User: The target is very short patch repair endonuclease, and the binder is a small helical protein.
Target sequence: MDVHSPEQRSFNMSRIRGKDTQPEIMVRRWLWANGYRYRLYRKDLPGKPDIVLSKYRAAIFVHGCYWHRHGCRMTTTPESRKDFWITKFNDTIKRDKSNVRALLEKSWRVMVIWECSLHGKDADFDLVAKQIKDFLHSDVRYFASGSHVID
Starting binder sequence: SVLRSIGRRLRRLGVDAEKVERALRGARGGSDAARRDALLAFPEFAEHVEERIDASDDDSEEAFDRRRELEALQEDIAFALVAVERRLRRQ

The predicted pose of the binder on its target:
Amino acid sequence: MDVHSPEQRSFNMSRIRGKDTQPEIMVRRWLWANGYRYRLYRKDLPGKPDIVLSKYRAAIFVHGCYWHRHGCRMTTTPESRKDFWITKFNDTIKRDKSNVRALLEKSWRVMVIWECSLHGKDADFDLVAKQIKDFLHSDVRYFASGSHVID
Amino acid sequence: SVLRSIGRRLRRLGVDAEKVERALRGARGGSDAARRDALLAFPEFAEHVEERIDASDDDSEEAFDRRRELEALQEDIAFALVAVERRLRRQ
Repeated sequence: MDVHSPEQRSFNMSRIRGKDTQPEIMVRRWLWANGYRYRLYRKDLPGKPDIVLSKYRAAIFVHGCYWHRHGCRMTTTPESRKDFWITKFNDTIKRDKSNVRALLEKSWRVMVIWECSLHGKDADFDLVAKQIKDFLHSDVRYFASGSHVID
Repeated sequence: SVLRSIGRRLRRLGVDAEKVERALRGARGGSDAARRDALLAFPEFAEHVEERIDASDDDSEEAFDRRRELEALQEDIAFALVAVERRLRRQ
């Protein structure tokens, strides 16, 4: 399985986000290589987390910063049809918060990995990998990578 | 091109091909203003797809993948709009 050399993600087409270069794939490969076993889908879990590690009762979401409104420099808003976009962004934020709360109420531990921490200008996968390991081997209920928010 | 790729993905998700081609036809000639105008039709097309998916009650892996494809497409439409808006402001 090949990983394309430039893992940088600018605004681009779905073909640049192919399986081999998607942020979720980077996390899955690291988990597998380090002896962690996971499932990709749990339809019964709120928010259908991207990665589920039942041994650790951990659910991991890999969030696109633009759509899930991380607040970093990738979190821009089009001026055209602005009210349309703001409504959709707010709905996503509300749904994300509701899903995390529901998972925590079901005694799941939740980690959010923002895509800007995995590829692009601000990426630092070694740090994210350490954060994943620390989270899994702790009793922390909630953690989010890349907590730098503009304003 | 970015517009043609988005158009193909909208059609794959069930948007009427004639509607997509009409919007793309307006962008021929390649000006940024024409591209922006074509892109302005796409959010509504994607919203119509979302409404159909939400109404379907389909809980399969295929339906899950379709929702993820739609979300990625909506993000790409937004990025394309921001990019063209920035170029237009520089003119």
Every structure and every binding outcome discussed here is computed by a model; none has been measured. Say we engineer arginine 68 to leucine and glutamine 74 to isoleucine into the binder. Gain, loss, or no real change in predicted binding?

Expert: Both residues sit on the binder's helix 4. Arg68 forms salt bridges with the target's Glu24 and Asp50, while Gln74 packs against the target's Trp67. The prediction is a loss, a plain one, so the starting design remains the best. The model no longer settles on a trustworthy placement, so no new contacts can be read. A likely reason is that leucine has no charge to offer those two acidic target residues, though the pair of mutations isn't separated.

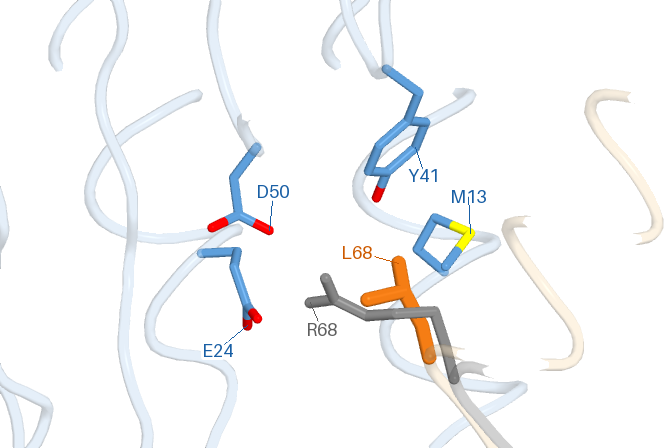
Arginine 68 to leucine, with the old side chain in gray, the new one in orange and the target's Met13, Glu24, Tyr41 and Asp50 in blue. Throughout, dashed lines are the polar contacts of just the one model drawn; the text goes by what most predictions agree on, which may be fewer bonds.

User: Gain, loss or no change from glutamate 44 to leucine, glutamine 74 to glutamate and glutamate 75 to lysine?

Expert: Glu44, on helix 3, only grazes the target's Arg81. On helix 4, Gln74 rests on Trp67, and Glu75 lies against Tyr66 and Trp67. The call is a predicted loss, again plain, and the starting design stays in front. The complex has no dependable modelled pose. Glu75 to lysine reverses a charge in the middle of the interface, which may contribute, but any of the three could be responsible.

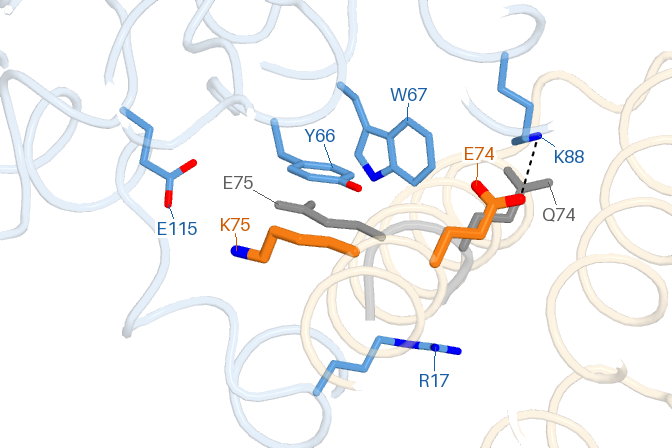
Glutamate 75 to lysine and glutamine 74 to glutamate, near the target's Arg17, Tyr66, Trp67, Lys88 and Glu115.

User: Answer with up, down, or flat: how do glutamate 47 to methionine, aspartate 76 to isoleucine and alanine 78 to isoleucine together affect predicted binding?

Expert: Glu47 on helix 3 packs against the target's Phe84. On helix 4, Asp76 has a salt bridge with Arg17, and Ala78 nestles among Tyr66, Pro78 and Trp85. Predicted binding goes down, plainly, and the starting design is kept. The new contacts can't be read with confidence. One plausible cause is size: isoleucine is much bulkier than alanine at a spot already bordered by several target side chains.

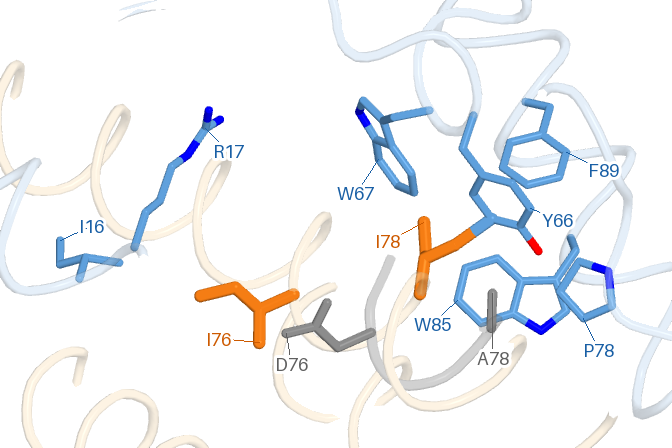
Alanine 78 to isoleucine and aspartate 76 to isoleucine, beside the target's Arg17, Tyr66, Trp67, Pro78 and Trp85.

User: True or false: the design with glutamate 50 to asparagine, glutamate 71 to tyrosine and glutamate 75 to leucine is predicted to bind less tightly than the best design so far.

Expert: In the starting design, Glu50 on helix 3 has a salt bridge with the target's Lys88. On helix 4, Glu71 just reaches Arg95, and Glu75 packs on Tyr66 and Trp67. True; it is predicted to bind far less tightly, and the starting design holds its place. No reliable interface is modelled. Asparagine is neutral, so it can't keep the charge pairing with Lys88; that probably hurts, though the other two mutations may matter as much.

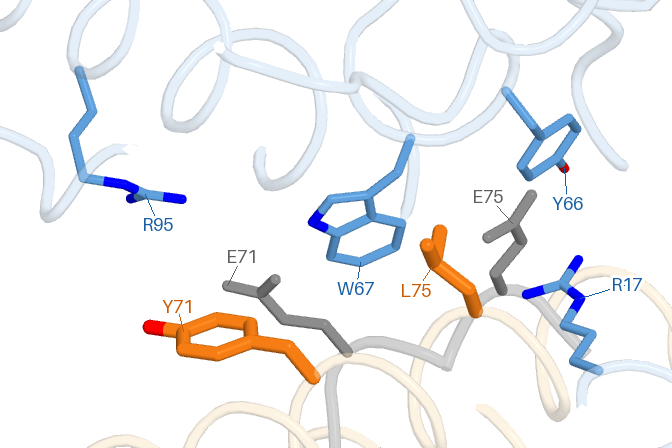
Glutamate 75 to leucine and glutamate 71 to tyrosine, laid onto the earlier design's pose, with the target's Arg17, Tyr66, Trp67 and Arg95.

User: Suppose someone swaps in arginine 68 to lysine, aspartate 76 to glutamate and leucine 81 to glutamate. Would that be an upgrade for predicted binding?

Expert: All three are on helix 4. Arg68 pairs with the target's Glu24 and Asp50, Asp76 pairs with Arg17, and Leu81 packs on Pro78 and Trp85. No, it is predicted to be a large downgrade, and the starting design carries on. The model gives no firm pose. The first two mutations preserve charge, so the likelier culprit is Glu81, which puts a charged group where a greasy one lay against proline and tryptophan.

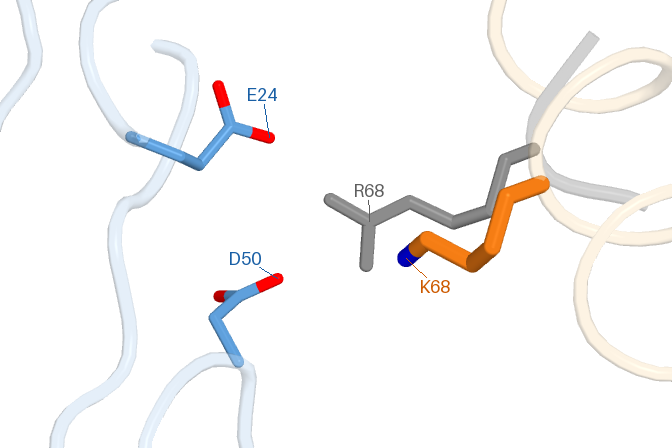
Arginine 68 to lysine, laid onto the earlier design's pose, with the target's Glu24 and Asp50.

User: Say we engineer proline 43 to arginine, glutamate 71 to leucine and alanine 80 to leucine. Gain, loss, or no real change in predicted binding?

Expert: Pro43 on helix 3 packs on the target's Phe84 and Trp85. On helix 4, Glu71 makes only a faint contact with Arg95, and Ala80 has no lasting contact with the target. The prediction is a large loss, leaving the starting design as the reference. The binding pose is too uncertain to interpret. Arg43 may be the problem, since it places a long, charged chain where compact proline meets two aromatic rings, but the trio is untested apart.

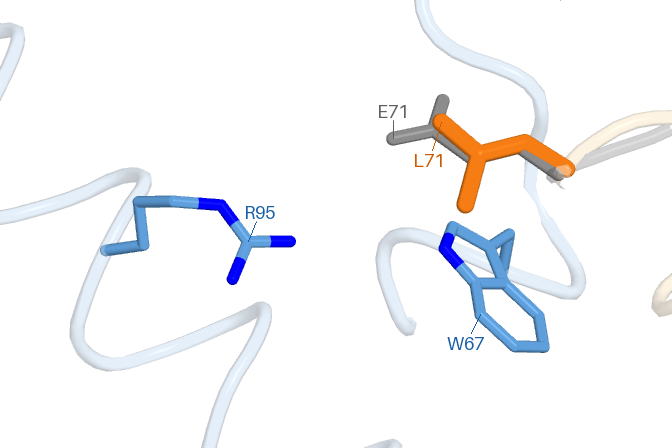
Glutamate 71 to leucine, laid onto the earlier design's pose, with the target's Trp67 and Arg95.

User: Gain, loss or no change from glutamate 44 to arginine, alanine 78 to valine and phenylalanine 79 to tyrosine?

Expert: Glu44 lightly touches the target's Arg81. Ala78 packs among Tyr66, Pro78 and Trp85, and its neighbor Phe79 packs on Tyr66. A large loss is predicted, so none of these mutations is kept. Where the binder would sit is unclear. Arg44 would bring positive charge toward a positive target residue, a reasonable suspect, although the two helix 4 mutations also alter the packed surface.

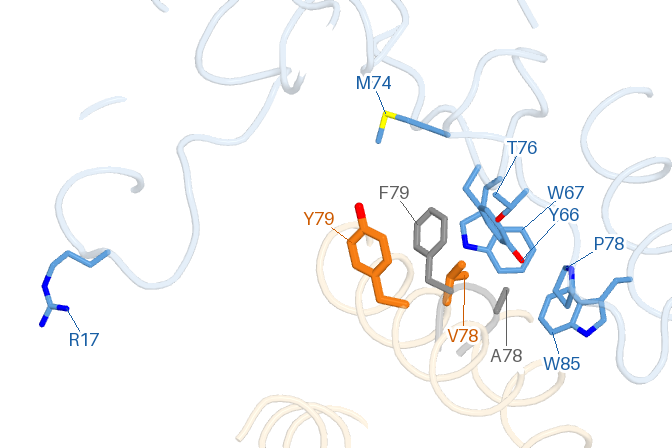
Alanine 78 to valine and phenylalanine 79 to tyrosine, around the target's Tyr66, Trp67, Met74, Thr76, Pro78 and Trp85.

User: Answer with up, down, or flat: how do glutamate 44 to aspartate and glutamate 71 to leucine affect predicted binding?

Expert: Before the change, Glu44 and Glu71 have only marginal contacts, with the target's Arg81 and Arg95 respectively. Predicted binding goes up, plainly, and both mutations are carried forward in a new best design. Asp44 now forms a salt bridge with Arg81, and the backbone of Leu71 hydrogen-bonds to Trp67. The pose also shifts: Arg68 packs on Glu24, while Phe64 loses its packing on Lys48. The new charge pair at Arg81 probably helps, but the two mutations can't be credited separately.

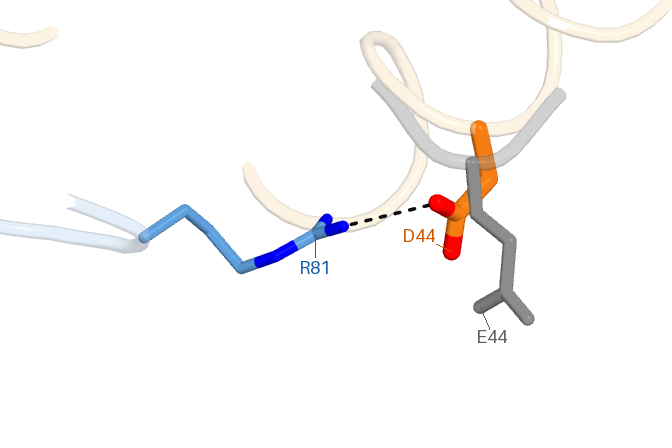
Glutamate 44 to aspartate, facing the target's Arg81.

User: True or false: adding aspartate 65 to glutamate, glutamate 75 to aspartate and valine 82 to threonine gives a design predicted to bind less tightly than the best design so far.

Expert: On helix 4 of the new best design, Asp65 has no steady contact with the target, Glu75 packs on Tyr66 and Trp67, and Val82 packs on Pro78. True; predicted binding is far weaker, and the design with Asp44 and Leu71 stays the best. The model can't place this variant confidently. Asp75 keeps the charge but is shorter than glutamate, so it may not cover the same aromatic surface; the other changes could also contribute.

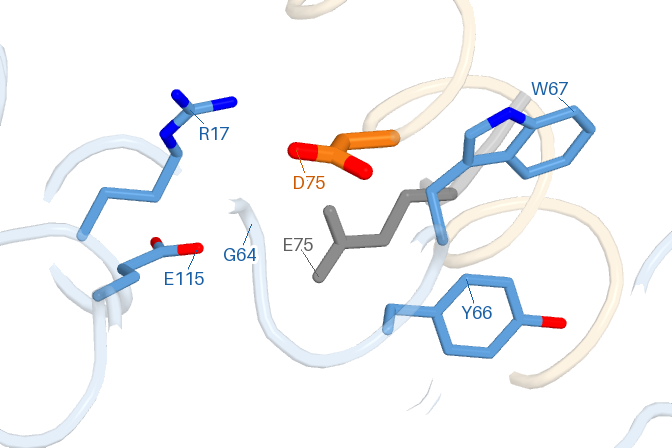
Glutamate 75 to aspartate, near the target's Arg17, Gly64, Tyr66, Trp67 and Glu115.

User: Suppose someone swaps in phenylalanine 64 to tryptophan, arginine 68 to lysine and phenylalanine 79 to arginine. Would that be an upgrade for predicted binding?

Expert: Phe64 now has just a slight contact with the target's Lys48. Arg68 packs on Glu24 and forms salt bridges with Glu24 and Asp50, and Phe79 packs on Tyr66 and Met74. No, a large downgrade is predicted, and the best design is unchanged. No new contact is clear enough to describe. Replacing Phe79 with a charged arginine likely costs packing on that largely greasy patch, though its share of the loss is unknown.

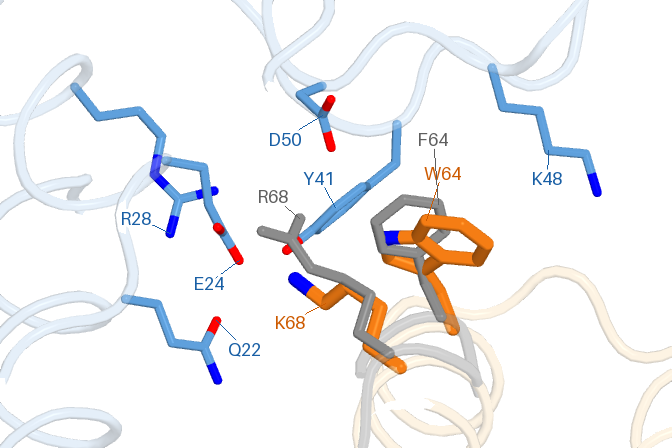
Arginine 68 to lysine and phenylalanine 64 to tryptophan, laid onto the earlier design's pose, with the target's Glu24, Arg28, Tyr41, Lys48 and Asp50.

User: Say we engineer proline 43 to lysine, glutamate 47 to tyrosine and glutamate 61 to aspartate. Gain, loss, or no real change in predicted binding?

Expert: Pro43 packs on the target's Phe84 and Trp85. Glu47 has a salt bridge with Lys88, and Glu61, on helix 4, has one with Arg9. The prediction is a large loss, and the Asp44 and Leu71 design remains the best. The modelled placement can't be relied on. As with arginine earlier, lysine at 43 puts a charge where proline meets aromatic rings, which may be unfavorable, but this test doesn't isolate it.

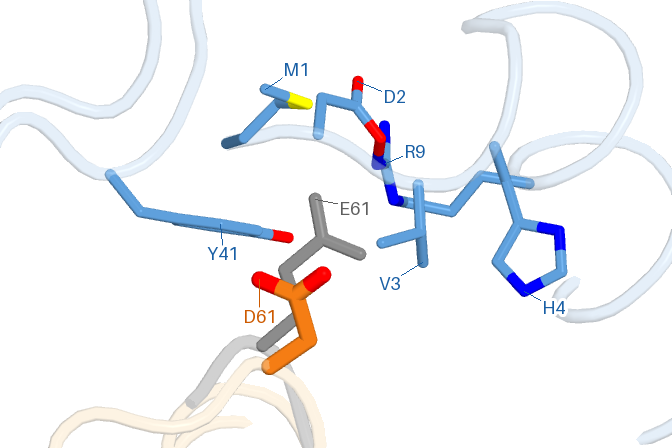
Glutamate 61 to aspartate, laid onto the earlier design's pose, with the target's Met1, Asp2, Arg9 and Tyr41.

User: Gain, loss or no change from aspartate 44 to glutamine, isoleucine 77 to lysine and leucine 81 to phenylalanine?

Expert: Asp44 holds its salt bridge with the target's Arg81. On helix 4, Ile77 packs on Trp85, and Leu81 on Pro78 and Trp85. A large loss is predicted, and Asp44 is retained. The variant has no convincing pose. Neutral glutamine can't keep the charge pairing with Arg81, which is one likely cost among the three changes.

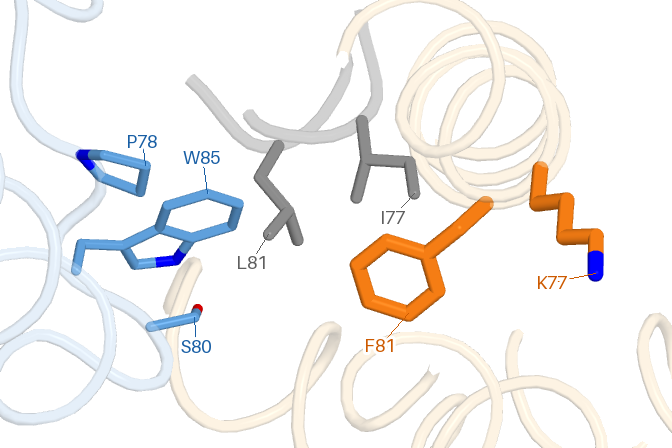
Leucine 81 to phenylalanine and isoleucine 77 to lysine, laid onto the earlier design's pose, with the target's Pro78, Ser80 and Trp85.

User: Answer with up, down, or flat: how do glutamate 47 to glutamine, aspartate 54 to proline and leucine 81 to methionine affect predicted binding?

Expert: Glu47 has a salt bridge with the target's Lys88, Asp54 sits in a loop away from the target, and Leu81 packs on Pro78 and Trp85. Predicted binding goes up by a large margin, and all three join Asp44 and Leu71 in the new best design. Met81 keeps its old packing and adds Ser80. Gln47 is left with a slight touch on Phe84, and Pro54 still contacts nothing. As the pose shifts, Ala46 packs on Phe84 and Trp85, while Pro43 moves from those residues to Arg81. Arg68 no longer packs on Glu24. Methionine's long, flexible side chain may suit this surface, but the gain belongs to the set.

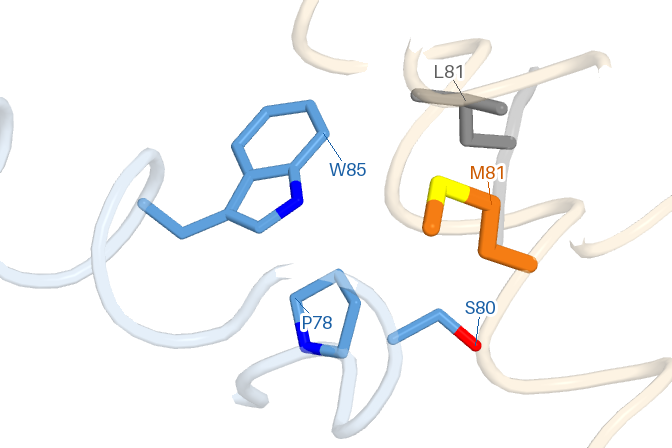
Leucine 81 to methionine, against the target's Pro78, Ser80 and Trp85.

User: True or false: with glutamine 74 to tyrosine and methionine 81 back to leucine, the design is predicted to bind less tightly than the best design so far.

Expert: Gln74 packs on the target's Trp67 and hydrogen-bonds to Lys88. Met81 packs on Pro78, Ser80 and Trp85. True; it is predicted to bind far less tightly, and Gln74 and Met81 both stay. The new interface is unresolved. Leu81 served in earlier best designs, so bulky Tyr74 is the stronger suspect, though leucine may fit the shifted pose less well.

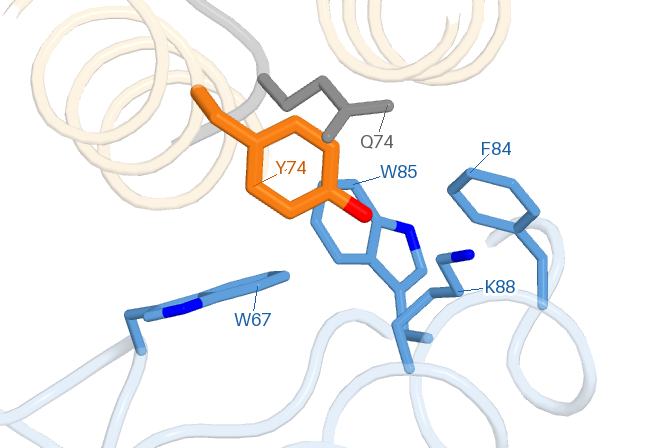
Glutamine 74 to tyrosine, near the target's Trp67, Phe84, Trp85 and Lys88.

User: Suppose someone swaps in aspartate 59 to arginine, glutamate 75 to phenylalanine and methionine 81 to phenylalanine. Would that be an upgrade for predicted binding?

Expert: Asp59, in the loop before helix 4, has a salt bridge with the target's Lys48 and a backbone hydrogen bond to Lys43. Glu75 packs on Tyr66 and Trp67, and Met81 on Pro78, Ser80 and Trp85. No, a large downgrade is predicted, and the best design stands. The pose is not credible enough to read. Arg59 would set positive charge against Lys48, a probable penalty, but the other two mutations confound it.

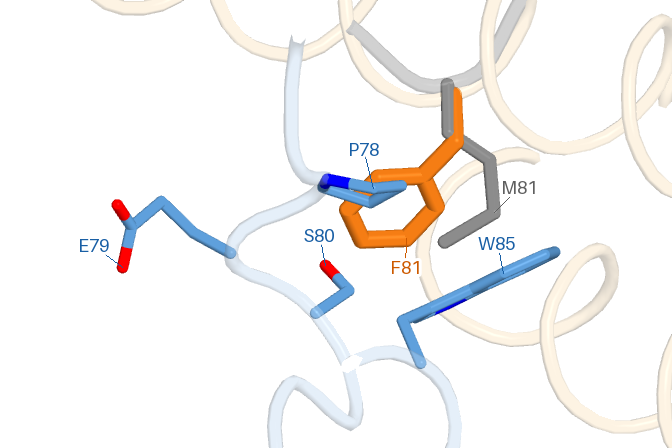
Methionine 81 to phenylalanine, laid onto the earlier design's pose, with the target's Pro78, Glu79, Ser80 and Trp85.

User: Say we engineer glutamine 74 to aspartate, alanine 78 to leucine and phenylalanine 79 to methionine. Gain, loss, or no real change in predicted binding?

Expert: Gln74 packs on the target's Trp67 and hydrogen-bonds to Lys88. Ala78 sits against Tyr66, Pro78 and Trp85, and Phe79 against Tyr66 and Met74. The prediction is a large loss, so all three original residues remain. No settled arrangement emerges. Leucine, like isoleucine and valine before it, is larger than alanine at 78, so crowding is a fair inference, though each of those tests included other mutations.

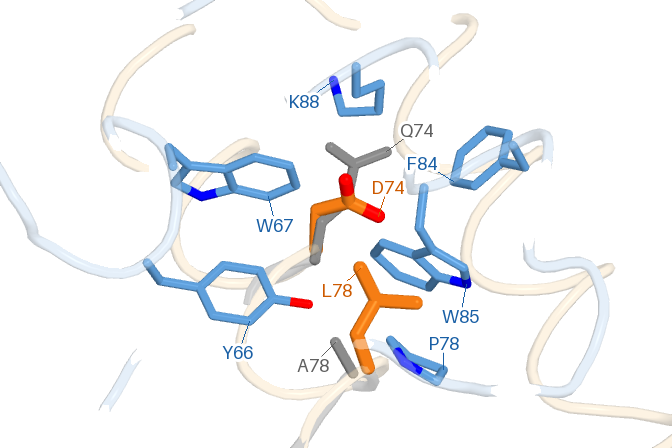
Alanine 78 to leucine and glutamine 74 to aspartate, laid onto the earlier design's pose, with the target's Tyr66, Trp67, Pro78, Trp85 and Lys88.

User: Gain, loss or no change from leucine 39 to phenylalanine, glutamate 61 to proline and arginine 86 to lysine?

Expert: These residues work at the margins. Leu39 on helix 3 brushes the target's Ser80; on helix 4, Glu61 brushes Gln8 and Lys43, and Arg86 brushes Thr76. A large loss is predicted, and the best design doesn't change. Phe39 still only brushes Ser80, while Pro61 and Lys86 have no steady contact. Losing such slight touches doesn't explain so large a drop, and the contacts offer no better answer.

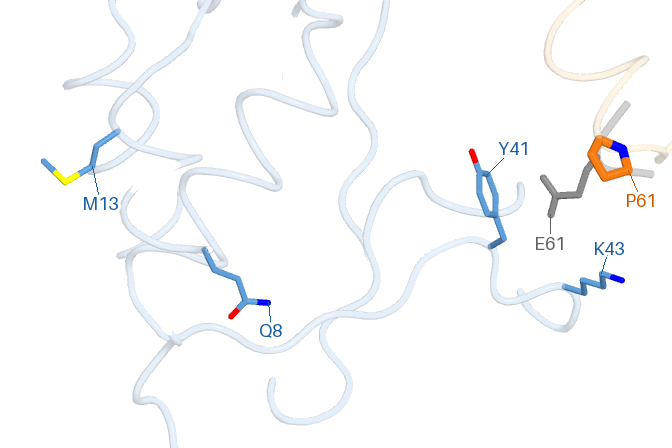
Glutamate 61 to proline, near the target's Gln8, Met13, Tyr41 and Lys43.

User: Answer with up, down, or flat: how do arginine 11 to lysine, proline 43 to alanine and phenylalanine 64 to histidine affect predicted binding?

Expert: Arg11, on helix 1, has no steady contact with the target. Pro43 packs on Arg81, and Phe64 packs on Tyr41. Predicted binding goes up, plainly, and all three mutations are carried forward. Ala43 still packs on Arg81, Lys11 remains clear of the target, and His64 has no steady contact. A shift in pose lets Phe79 pack on Thr76 as well, while Glu75 gives up Trp67 but keeps Tyr66. These mixed changes don't clearly explain the gain.

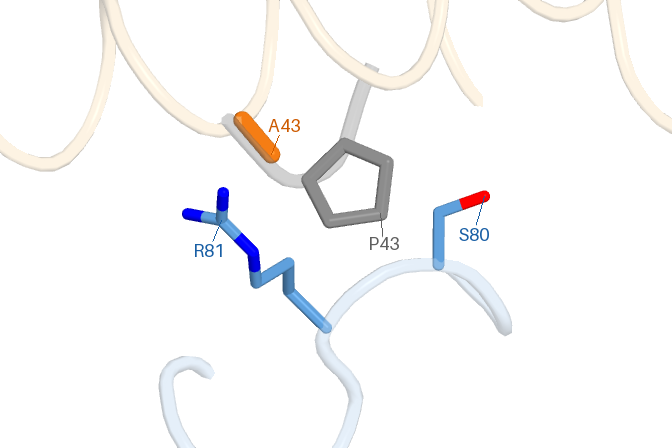
Proline 43 to alanine, beside the target's Ser80 and Arg81.

User: Which design is the overall best, and what does this target want from a binder?

Expert: The last design is the overall best, with predicted binding far better than the start. It combines Lys11, Ala43, Asp44, Gln47, Pro54, His64, Leu71 and Met81.
Final binder sequence: SVLRSIGRRLKRLGVDAEKVERALRGARGGSDAARRDALLAFADFAQHVEERIPASDDDSEEAHDRRRELLALQEDIAFAMVAVERRLRRQ

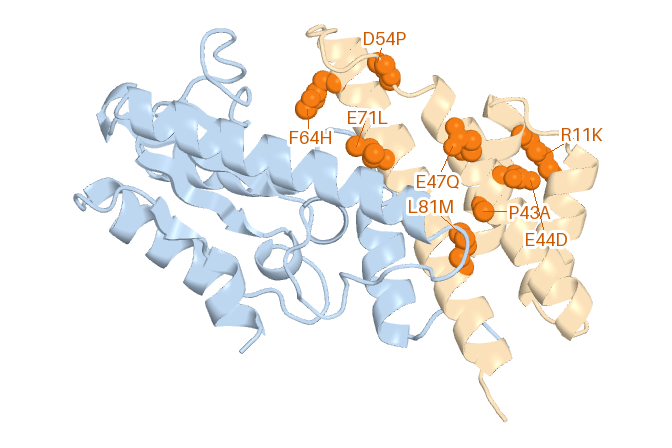
The whole final complex, with the target in pale blue, the binder in pale orange and the side chains that differ from the start as orange spheres.

The predictions favor a packed center on helix 4, facing the target's Tyr66, Trp67, Pro78 and Trp85. Position 78 wants small alanine; every larger replacement came with a predicted loss. Position 79 favors phenylalanine over tyrosine, arginine or methionine. Position 81 favors flexible, greasy methionine; leucine also served earlier, while glutamate and phenylalanine appear only in losing sets. Glutamine at 74 and glutamate at 75 are best left alone, as no substitute tried at either appears in an improved design.

Around that center, charges should match. Asp44 pairs with the target's Arg81, Glu50 with Lys88, Asp59 with Lys48, Asp65 with Lys19 and Arg68 with Glu24. The predictions favor keeping these. Not every charge is essential, though: Glu47 gives up its salt bridge within a set that improves. At 43, compact proline or alanine is favored over arginine or lysine.

Avoid bulk at 78, charge at 81 and reversed charge at the salt bridges. Hold these lessons with some doubt, because every design changed more than one residue at once, and no single mutation was tested alone.